The target is nicotinic acid mononucleotide adenyltransferase from the Bacteroidota/Chlorobiota group, and the sequence shown may be only one domain of it.

Target sequence: MIKSIVKFLLILFSGVIYSQSFTGNYFVGEQKVTITIEDNFYYIIYEDGNIKRLLQYEENTPENDQIWLEWQKVKQTTRQTGTLVFKQDYTGGIYTDYRTGQEFIIKKRD

Starting nanobody, numbered straight along the chain like the target: DVQLVESGGGLVQPGGSLRLSCAASESIVSRYPMAWYRQGPGEQRELVAVITRLDDIYYADSVKGRFTISRDNAKNMVYLLMSNLRPEDTAVYYCNRIPRDPWGQGTQVTVSS

Co-folded model of the target and the binder:
């Protein structure tokens, strides 16, 4: 415990708390995904190469959750396909897949 | 502080119909994807239906063709019309803005002859 606390404090004083930005590598369940930004739009990239767009709700919540809606273009339409609810610091969250009804734990990967 | 109150459950015969209602204490129904879940005795909670802000609608395979989700944004209400009910539809039904605590108390649906 004490060694872990000291190690954590040294990381803080090394200049940057890498409190995680939204972008980066995650697990969704056991699947590795990458969240990235391109041309001012956020995307989630799944291991199978499927790419979906992410849009943030901008309203504050009492829990300070960060809520992102997953969208996919299917032929001529754009549909919301899931919801990602993150902790404020983006260390983890829950993904709900609308098509399967399954929920998956999100974990930051680094 | 958001509160969700489910109602409309009851005892019904197989093949019957019920309409569940979900009242929200704030104007959240137009702003969030809304969903119905159900939980049977000793079972995990199962996602039953979703309606998104753009009215994209999703159903669990077990209820497709029998259940209809809808909403009334002006009244801040979500509905689940259940038709051709089966004993396996017996559960406590919950509405939620996916996936958020807290949950309401739910409404019991019992399908029994």
């Amino acid at each position: 415990m004490i060694k872990s606390i000291v190690k954590f404090l040294l990381i803080l004083f090394s200049g940057v708390i890498y409190s995680q930005s939204f972008t980066g590598n995650y697990f969704v369940g056991e699947q590795k995904v990458t969240i990235t930004i391109e041309d001012n739009f956020y995307y989630i990239i799944y291991e199978d190469g499927n790419i979906k767009r992410l849009l943030q709700y901008e309203e504050n919540t009492p829990e300070n959750d960060q809520i992102w809606l997953e969208w996919q273009k299917v032929k001529q339409t754009t549909r919301q396909t899931g919801t990602l609810v993150f902790k404020q610091d983006y260390t983890g969250g829950i993904y709900t897949d609308y098509r399967t009804g399954q929920e998956f734990i999100i974990k930051k990967r680094d | 502080d958001v509160q969700l109150v489910e109602s409309g459950g009851g005892l019904v015969q197989p093949g019957g119909s019920l309409r569940l209602s979900c009242a929200a204490s704030e104007s959240i129904v137009s702003r969030y994807p809304m969903a119905w879940y159900r939980q049977g005795p000793g079972e995990q909670r199962e996602l039953v239906a979703v309606i998104t802000r753009l009215d994209d609608i999703y159903y669990a395979d077990s209820v497709k063709g029998r259940f209809t989700i809808s909403r009334d944004n002006a009244k801040n209400m979500v509905y689940l019309l259940m038709s051709n009910l089966r004993p396996e539809d017996t559960a406590v039904y919950y509405c939620n803005r996916i996936p958020r605590d807290p949950w309401g108390q739910g409404t019991q649906v019992t399908v029994s002859s």

The structures and the binding outcomes here are all computed, not measured, and any of them could be mistaken.

### Trial 1: V50W + R100F

What happens if a small side chain in CDR2, V50, becomes a large aromatic one, while R100 in CDR3 trades its positive charge for a phenyl ring? The double mutant comes out behind the starting design in the prediction, so the start remains the baseline. There, V50 sits against the target's Y98, and R100 forms salt bridges with the target's E63 and D65. The model gives no reliable placement for W50 or F100. Phenylalanine has no charge to offer those two acids, which may be part of the problem, but the pair cannot be separated.

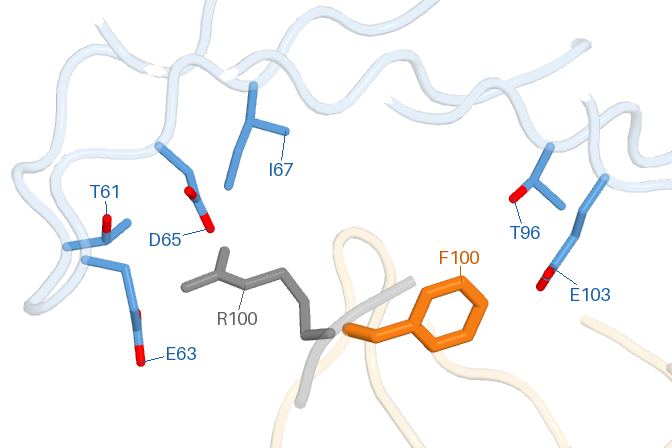
The R100F substitution laid onto the earlier design's pose, with the old side chain in gray, the new one in orange and target residues, including E63 and D65, in blue. Dashes in these pictures mark polar contacts in a single prediction; the text follows the consensus of the predictions, so the two can differ.

### Trial 2: I98L

Can I98, in CDR3, be swapped for leucine, which is just as greasy and has the same number of atoms? This mutant is predicted to bind worse, and I98 stays. In the baseline the isoleucine rests against the target's T96 and Y98, whereas the position of L98 can't be trusted. Since the two side chains differ only in where they branch, shape may matter here as well as hydrophobicity.

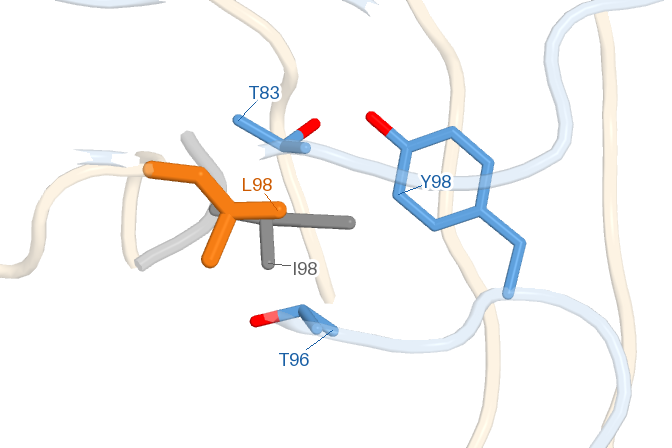
The I98L substitution, shown with target residues T83, T96 and Y98.

### Trial 3: V50W + I98N

Does a polar side chain at position 98 fare any differently when V50 becomes tryptophan alongside it? The combination is predicted to be deleterious, and the baseline is unchanged. Both original residues touch the target's Y98, and I98 also touches T96. Neither W50 nor N98 has a dependable modelled position. Asparagine would bring polarity to a spot where isoleucine makes nonpolar contact, a plausible cost, though W50 may share the blame.

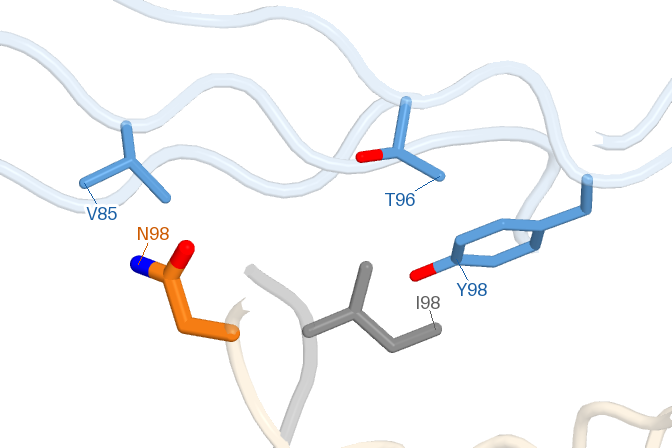
The I98N substitution laid onto the earlier design's pose, near target residues V85, T96 and Y98.

### Trial 4: Y58W

Y58 lies in CDR2. Would a larger aromatic ring, without the hydroxyl, serve as well? Tryptophan is expected to reduce affinity here, so Y58 is kept. The tyrosine side chain hydrogen-bonds to the backbone of the target's Q80 and lies against the target's Y98 and R99. No convincing pose shows what W58 would do instead. The likeliest reading is that the added bulk, the missing hydroxyl, or both disturb this arrangement.

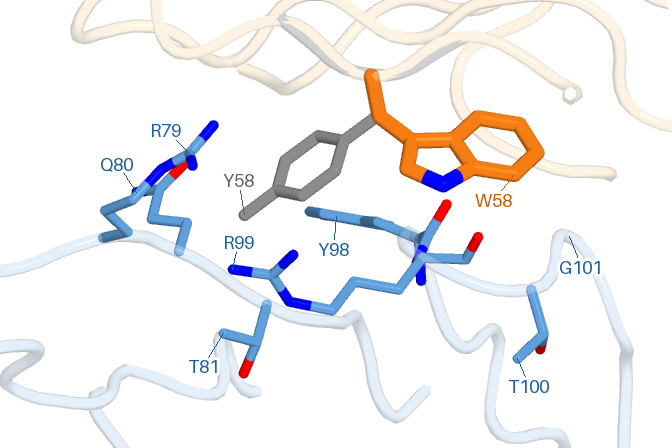
The Y58W substitution laid onto the earlier design's pose, among target residues including Q80, Y98 and R99.

### Trial 5: R31G + P33E

Now two CDR1 positions change together: R31 loses its whole side chain, and the rigid P33 becomes an acid. Is that a good trade? This mutant comes out ahead in the prediction, and both substitutions carry forward into a new baseline.

R31 had made a salt bridge with the target's E59 and a backbone hydrogen bond to Y57; G31 shows no lasting contact. P33 had rested on the target's L69 and Y98, while E33 hydrogen-bonds to Q80 and sits against it. Nearby, the binder's Y32 adds contact with E59, but T52 gives up its hydrogen bond to Q80. A polar partner for the polar Q80 may be what helps, although the trial doesn't separate E33 from G31.

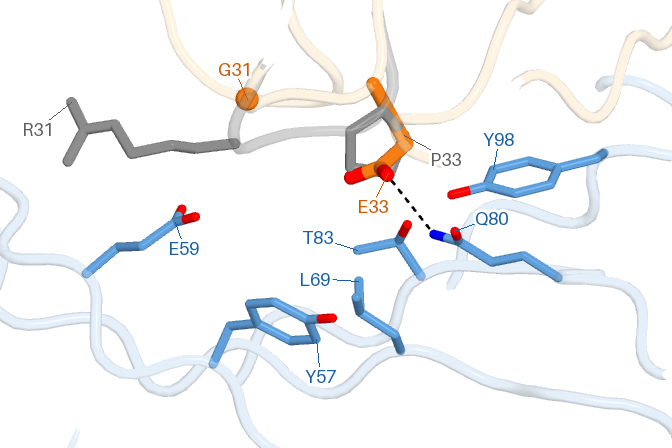
The R31G and P33E substitutions, shown with target residues including Y57, E59, L69 and Q80.

### Trial 6: R53G + Y58F

What does CDR2 lose if R53 is cut back to glycine and Y58 keeps its ring but not its hydroxyl? A great deal, by this prediction: the mutant falls far behind, and the baseline holds. R53 had lain against the target's Y57, and Y58 had its side-chain hydrogen bond to the backbone of Q80 plus contacts with Y98 and R99. The new pose is too uncertain to read. Phenylalanine cannot make that hydrogen bond, which may contribute, but the loss of R53 is mixed in.

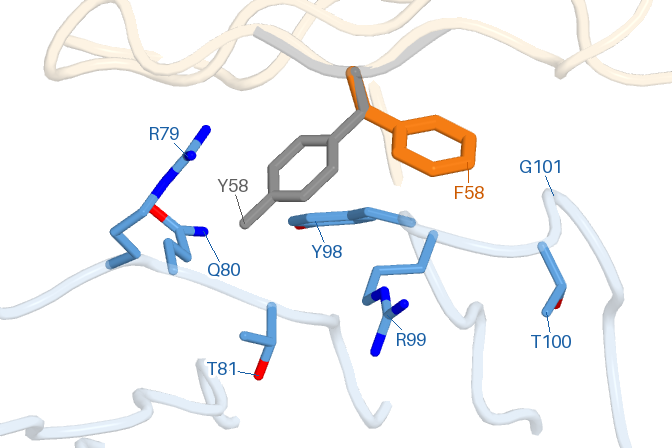
The Y58F substitution laid onto the earlier design's pose, near target residues including Q80, Y98 and R99.

### Trial 7: G31Y + T52L

Could CDR1 use a large aromatic at position 31 while T52, in CDR2, becomes a bigger, greasier leucine? The pair is predicted to bind much worse, and neither substitution is kept. G31 had no steady contact to lose, while T52 touched the target's Q80 and Y98. The model settles on no believable position for Y31 or L52. Leucine gives up threonine's polarity next to Q80, which could hurt, but Y31 may be just as responsible.

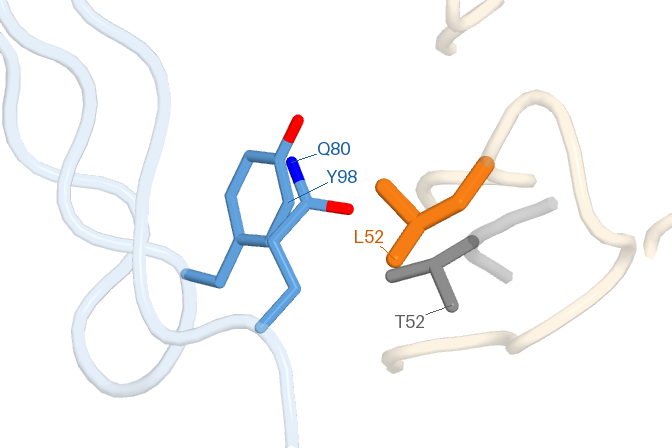
The T52L substitution, shown with target residues Q80 and Y98.

### Trial 8: E33W + L54V

How does the interface respond if E33 turns into a bulky, uncharged tryptophan and L54, in CDR2, is trimmed to valine? The prediction puts this mutant well behind, and the baseline stands. E33 had bonded to and rested against the target's Q80, and L54 had covered the target's W71. Where W33 and V54 would go is unclear. Tryptophan lacks glutamate's charge and valine covers less surface than leucine, so either change might be costly.

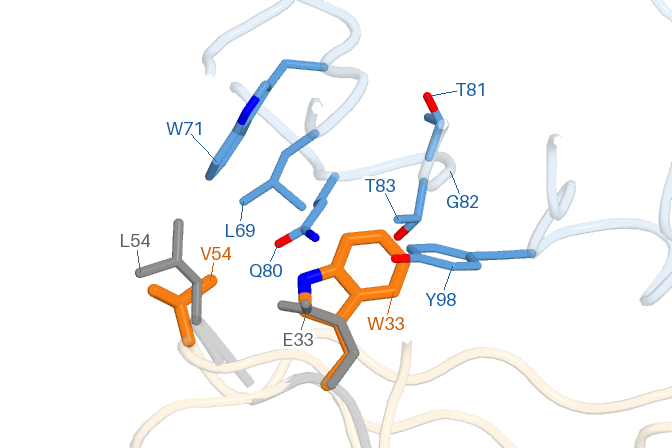
The E33W and L54V substitutions laid onto the earlier design's pose, near target residues including W71, Q80 and Y98.

### Trial 9: L54P + D56Y

Next, two neighbouring CDR2 positions: can proline stand in for L54 while D56 exchanges its negative charge for an aromatic ring? The double mutant is predicted to be strongly deleterious, leaving the baseline as it was. D56 had been busy, with a salt bridge to the target's R79 and a hydrogen bond to the backbone of Q80, while L54 leaned on W71. The new side chains have no trustworthy pose. Neutral tyrosine cannot replace the salt bridge, one possible reason, though P54 is an equally open suspect.

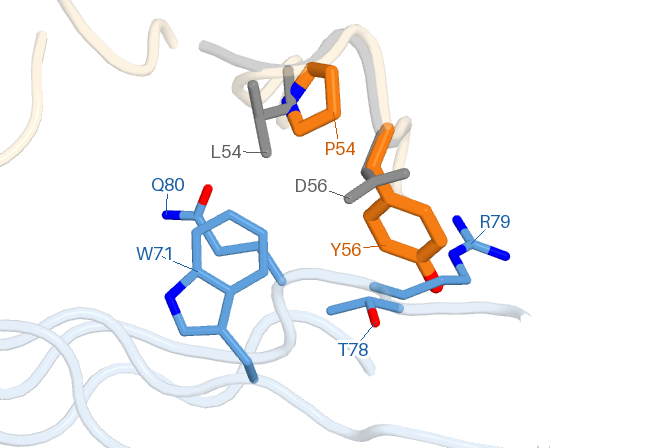
The L54P and D56Y substitutions laid onto the earlier design's pose, near target residues W71, T78, R79 and Q80.

### Trial 10: L54Q + P99R

What if position 54 becomes polar yet stays long, and P99 in CDR3 becomes a positively charged arginine? This mutant is expected to enhance affinity, and both substitutions join the baseline. Q54 still lies against the target's W71, just as L54 did. The larger change is in CDR3: P99 had touched the target's V85, whereas the binder's R99 sits against E103 and forms a salt bridge with it. E33 loses its hydrogen bond to Q80 along the way. The new pairing of opposite charges is a reasonable explanation, but Q54 arrived at the same time.

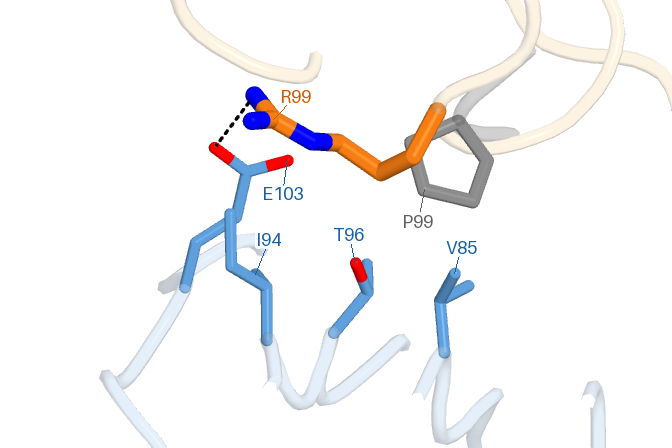
The P99R substitution, shown with target residues V85, I94, T96 and E103.

### Trial 11: D56S

D56 now changes alone. Is a short, neutral, polar serine enough? It is predicted to bind far worse, so D56 stays. The aspartate's salt bridge with the target's R79 and its hydrogen bond to the backbone of Q80 are what the baseline stands to lose, and S56 has no firm modelled position. Serine is both shorter and uncharged, and this trial alone can't say which matters more.

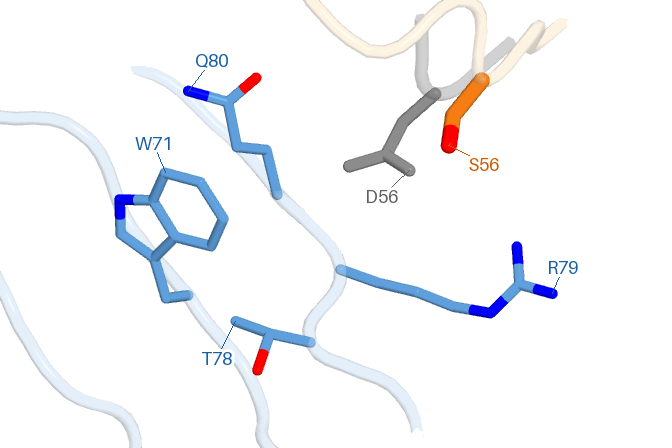
The D56S substitution, shown with target residues W71, T78, R79 and Q80.

### Trial 12: D56Q

If the charge goes but the side chain gets longer, does position 56 behave differently? The glutamine mutant is predicted to bind better, and Q56 enters the baseline. The salt bridge with the target's R79 is gone, though Q56 still rests against that arginine. In exchange, its side chain hydrogen-bonds to the backbone of both T78 and Q80, where D56 reached only Q80. Length combined with hydrogen-bonding ability seems to count for more here than negative charge, and that also fits the result for short S56.

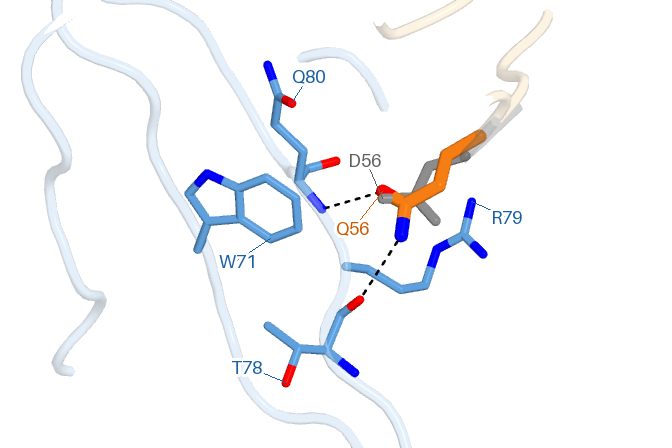
The D56Q substitution, shown with target residues W71, T78, R79 and Q80.

### Trial 13: I98N

Asparagine returns to position 98, this time without a companion. How does it do? Far worse than the baseline, according to the prediction, and I98 is retained. In the current baseline the isoleucine lies against the target's T83 and T96, while N98 cannot be placed with confidence. A polar amide is probably a poor substitute for a hydrophobic side chain at this spot.

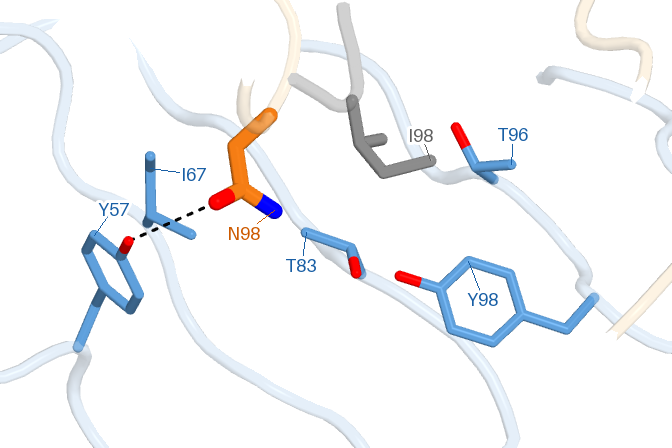
The I98N substitution, shown with target residues including T83, T96 and Y98.

### Trial 14: I98L

Does leucine suit position 98 any better now that its surroundings have changed? Affinity is expected to drop sharply, and the baseline keeps I98. This time the pose can be read: L98 only grazes the target's T83 and Y98. Other contacts go too, including G31's backbone hydrogen bond to Y57, E33's contact with Q80 and T52's contact with Y98. The binder's L47 picks up T96 in return. Isoleucine's shape again appears to be the better fit.

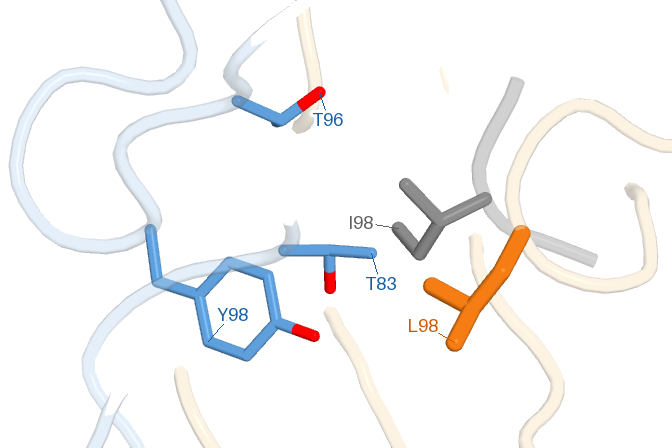
The I98L substitution, shown with target residues T83, T96 and Y98.

### Trial 15: R53G + I98Y

Can a large aromatic at position 98 make up for removing the R53 side chain? The prediction places this mutant far behind, and neither substitution is carried forward. R53 had touched the target's Y57 and formed salt bridges with E58 and E59; G53 makes no steady contact. Y98 of the binder finds new neighbours in the target's Y57, I67 and L69, but leaves T83 and T96.

Y32 gains a hydrogen bond to E59 and E33 gains one to T83, while G31 loses its backbone bond to Y57. The lost charge pairs may weigh heavily, though Y98 changes too much at once to be cleared.

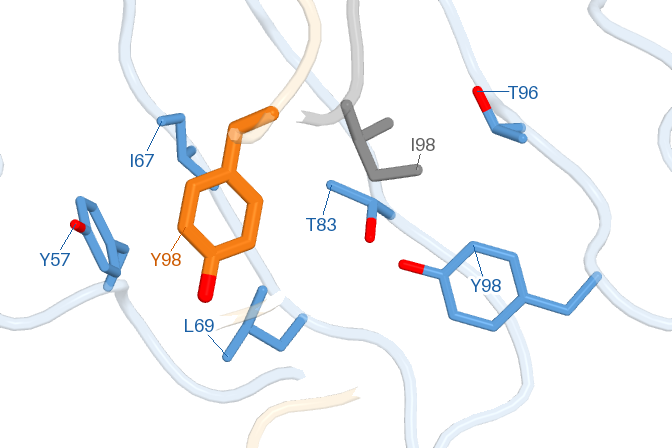
The I98Y substitution, shown with target residues including Y57, I67, L69 and T96.

### Trial 16: G31N + Q56Y

Might an aromatic ring work at position 56 after all, with asparagine at position 31? The mutant comes out behind, and the baseline stays put. N31 keeps the backbone hydrogen bond to the target's Y57 that G31 makes. Y56 still lies against R79 but makes neither of Q56's hydrogen bonds to the backbone of T78 and Q80. R53's salt bridge with E58 and Q54's contact with W71 also vanish. Losing the two Q56 bonds is the most direct explanation, though not an isolated one.

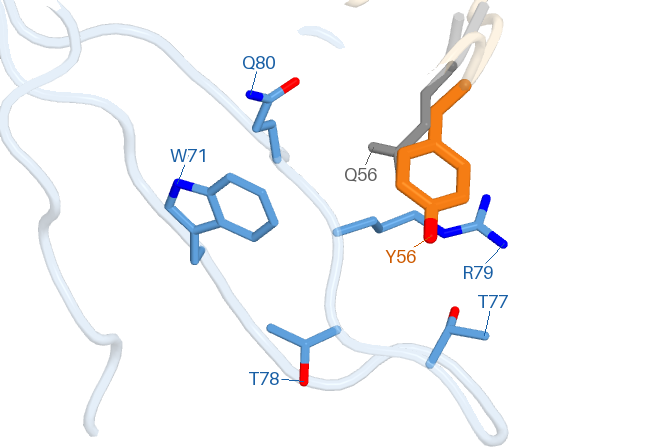
The Q56Y substitution, shown with target residues including T78, R79 and Q80.

### Trial 17: Y59D

Y59 sits at the end of CDR2 and only skims the target's R99. What if it becomes a small acid? This substitution is predicted to be beneficial, and D59 joins the baseline. Its own contacts remain faint, now grazing the target's Y98 and R99.

More changes next door: the binder's D61 gains a backbone-to-backbone hydrogen bond with T100, and K64 gains a side-chain bond to the backbone of the target's R99. Against that, R53 loses its salt bridge with E58. A negative charge near the target's arginine could help, but the direct contacts are too thin to settle it.

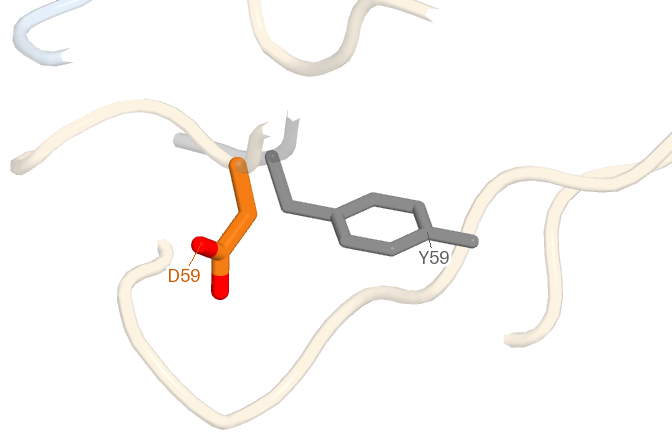
The Y59D substitution, with no target residue close enough to be drawn.

### Trial 18: E33N

E33 arrived together with G31, so how does its position respond to a shorter, neutral amide on its own? Asparagine is predicted to bind worse, and E33 remains. The contacts do not explain why. N33 hydrogen-bonds to the target's Q80 and Y98, adds a backbone bond to Y57 and lies against that tyrosine, which looks richer than E33's bond and contact with Q80. Q54 does lose its contact with W71 while bonding to Q80. Glutamate's charge or extra length may matter in a way the contacts don't show.

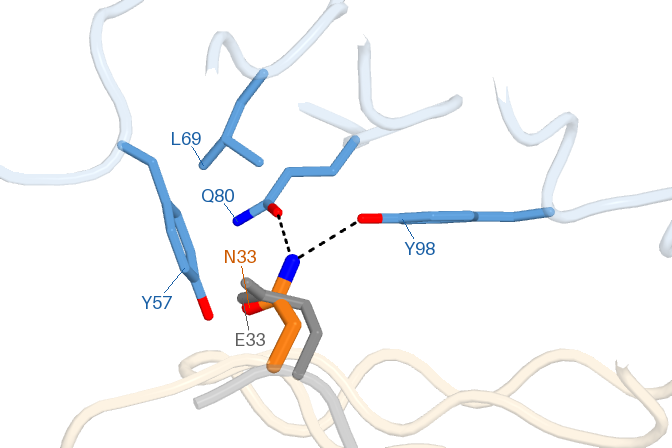
The E33N substitution, shown with target residues Y57, L69, Q80 and Y98.

### Trial 19: T52I

Finally, T52 swaps its hydroxyl for more hydrocarbon while keeping a branched shape. Does isoleucine fit? It is predicted to bind much worse, and T52 stays. The threonine touches the target's Q80 and Y98, and the model offers no sound pose for I52. Losing polarity or adding bulk beside Q80 could each be to blame.

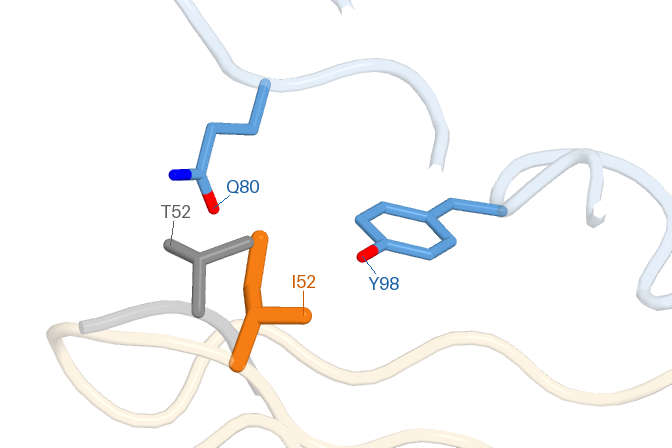
The T52I substitution, shown with target residues Q80 and Y98.

### The best design and what this target wants

The best design is the Y59D mutant, which carries R31G, P33E, L54Q, D56Q, Y59D and P99R. It is predicted to bind far better than the start.

Final sequence: DVQLVESGGGLVQPGGSLRLSCAASESIVSGYEMAWYRQGPGEQRELVAVITRQDQIYDADSVKGRFTISRDNAKNMVYLLMSNLRPEDTAVYYCNRIRRDPWGQGTQVTVSS

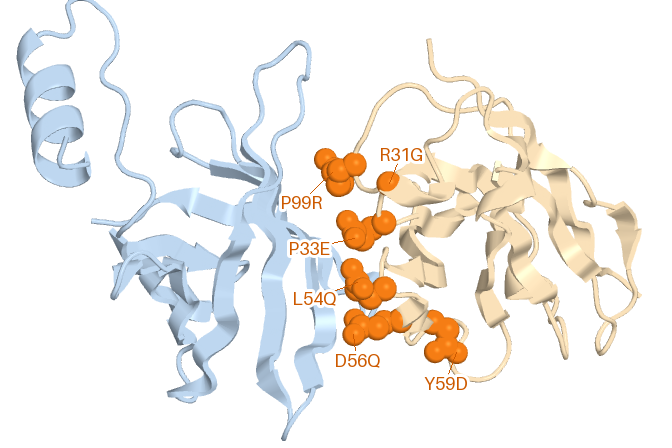
The whole final complex, with the target in pale blue, the binder in pale orange and the side chains that differ from the start as orange spheres.

What do the predictions favor? First, a CDR2 that makes polar contacts along the target's T78 to Q80 strand. Position 56 wants a side chain with both reach and hydrogen-bonding ability: glutamine beats aspartate, serine does much worse, and tyrosine trails in both of its pairings. Position 58 wants tyrosine, since tryptophan falls behind alone and phenylalanine does so in company. Position 52 favors threonine over greasy replacements, most clearly isoleucine. At position 33, glutamate is preferred to asparagine, though its original gain came jointly with G31.

Second, position 98 wants isoleucine against T83, T96 and Y98. Leucine and asparagine both lose when tried alone, so neither similar greasiness nor added polarity is enough.

Third, the target's acids suit arginines. In the final model, the binder's R99 pairs with E103, while R97 and R100 pair with E59. R99 was introduced together with Q54, so its share of that gain is unproven. Removing the arginine at 53 or 100 went badly, but only ever alongside another change. An acid at position 59, near the target's R99, is favored by a clean single test.

The safest things to avoid are the single changes that failed: leucine or asparagine at 98, isoleucine at 52, serine at 56, tryptophan at 58 and asparagine at 33. Tryptophan at 50, and valine or proline at 54, deserve caution rather than a verdict, because each was tried only in combination.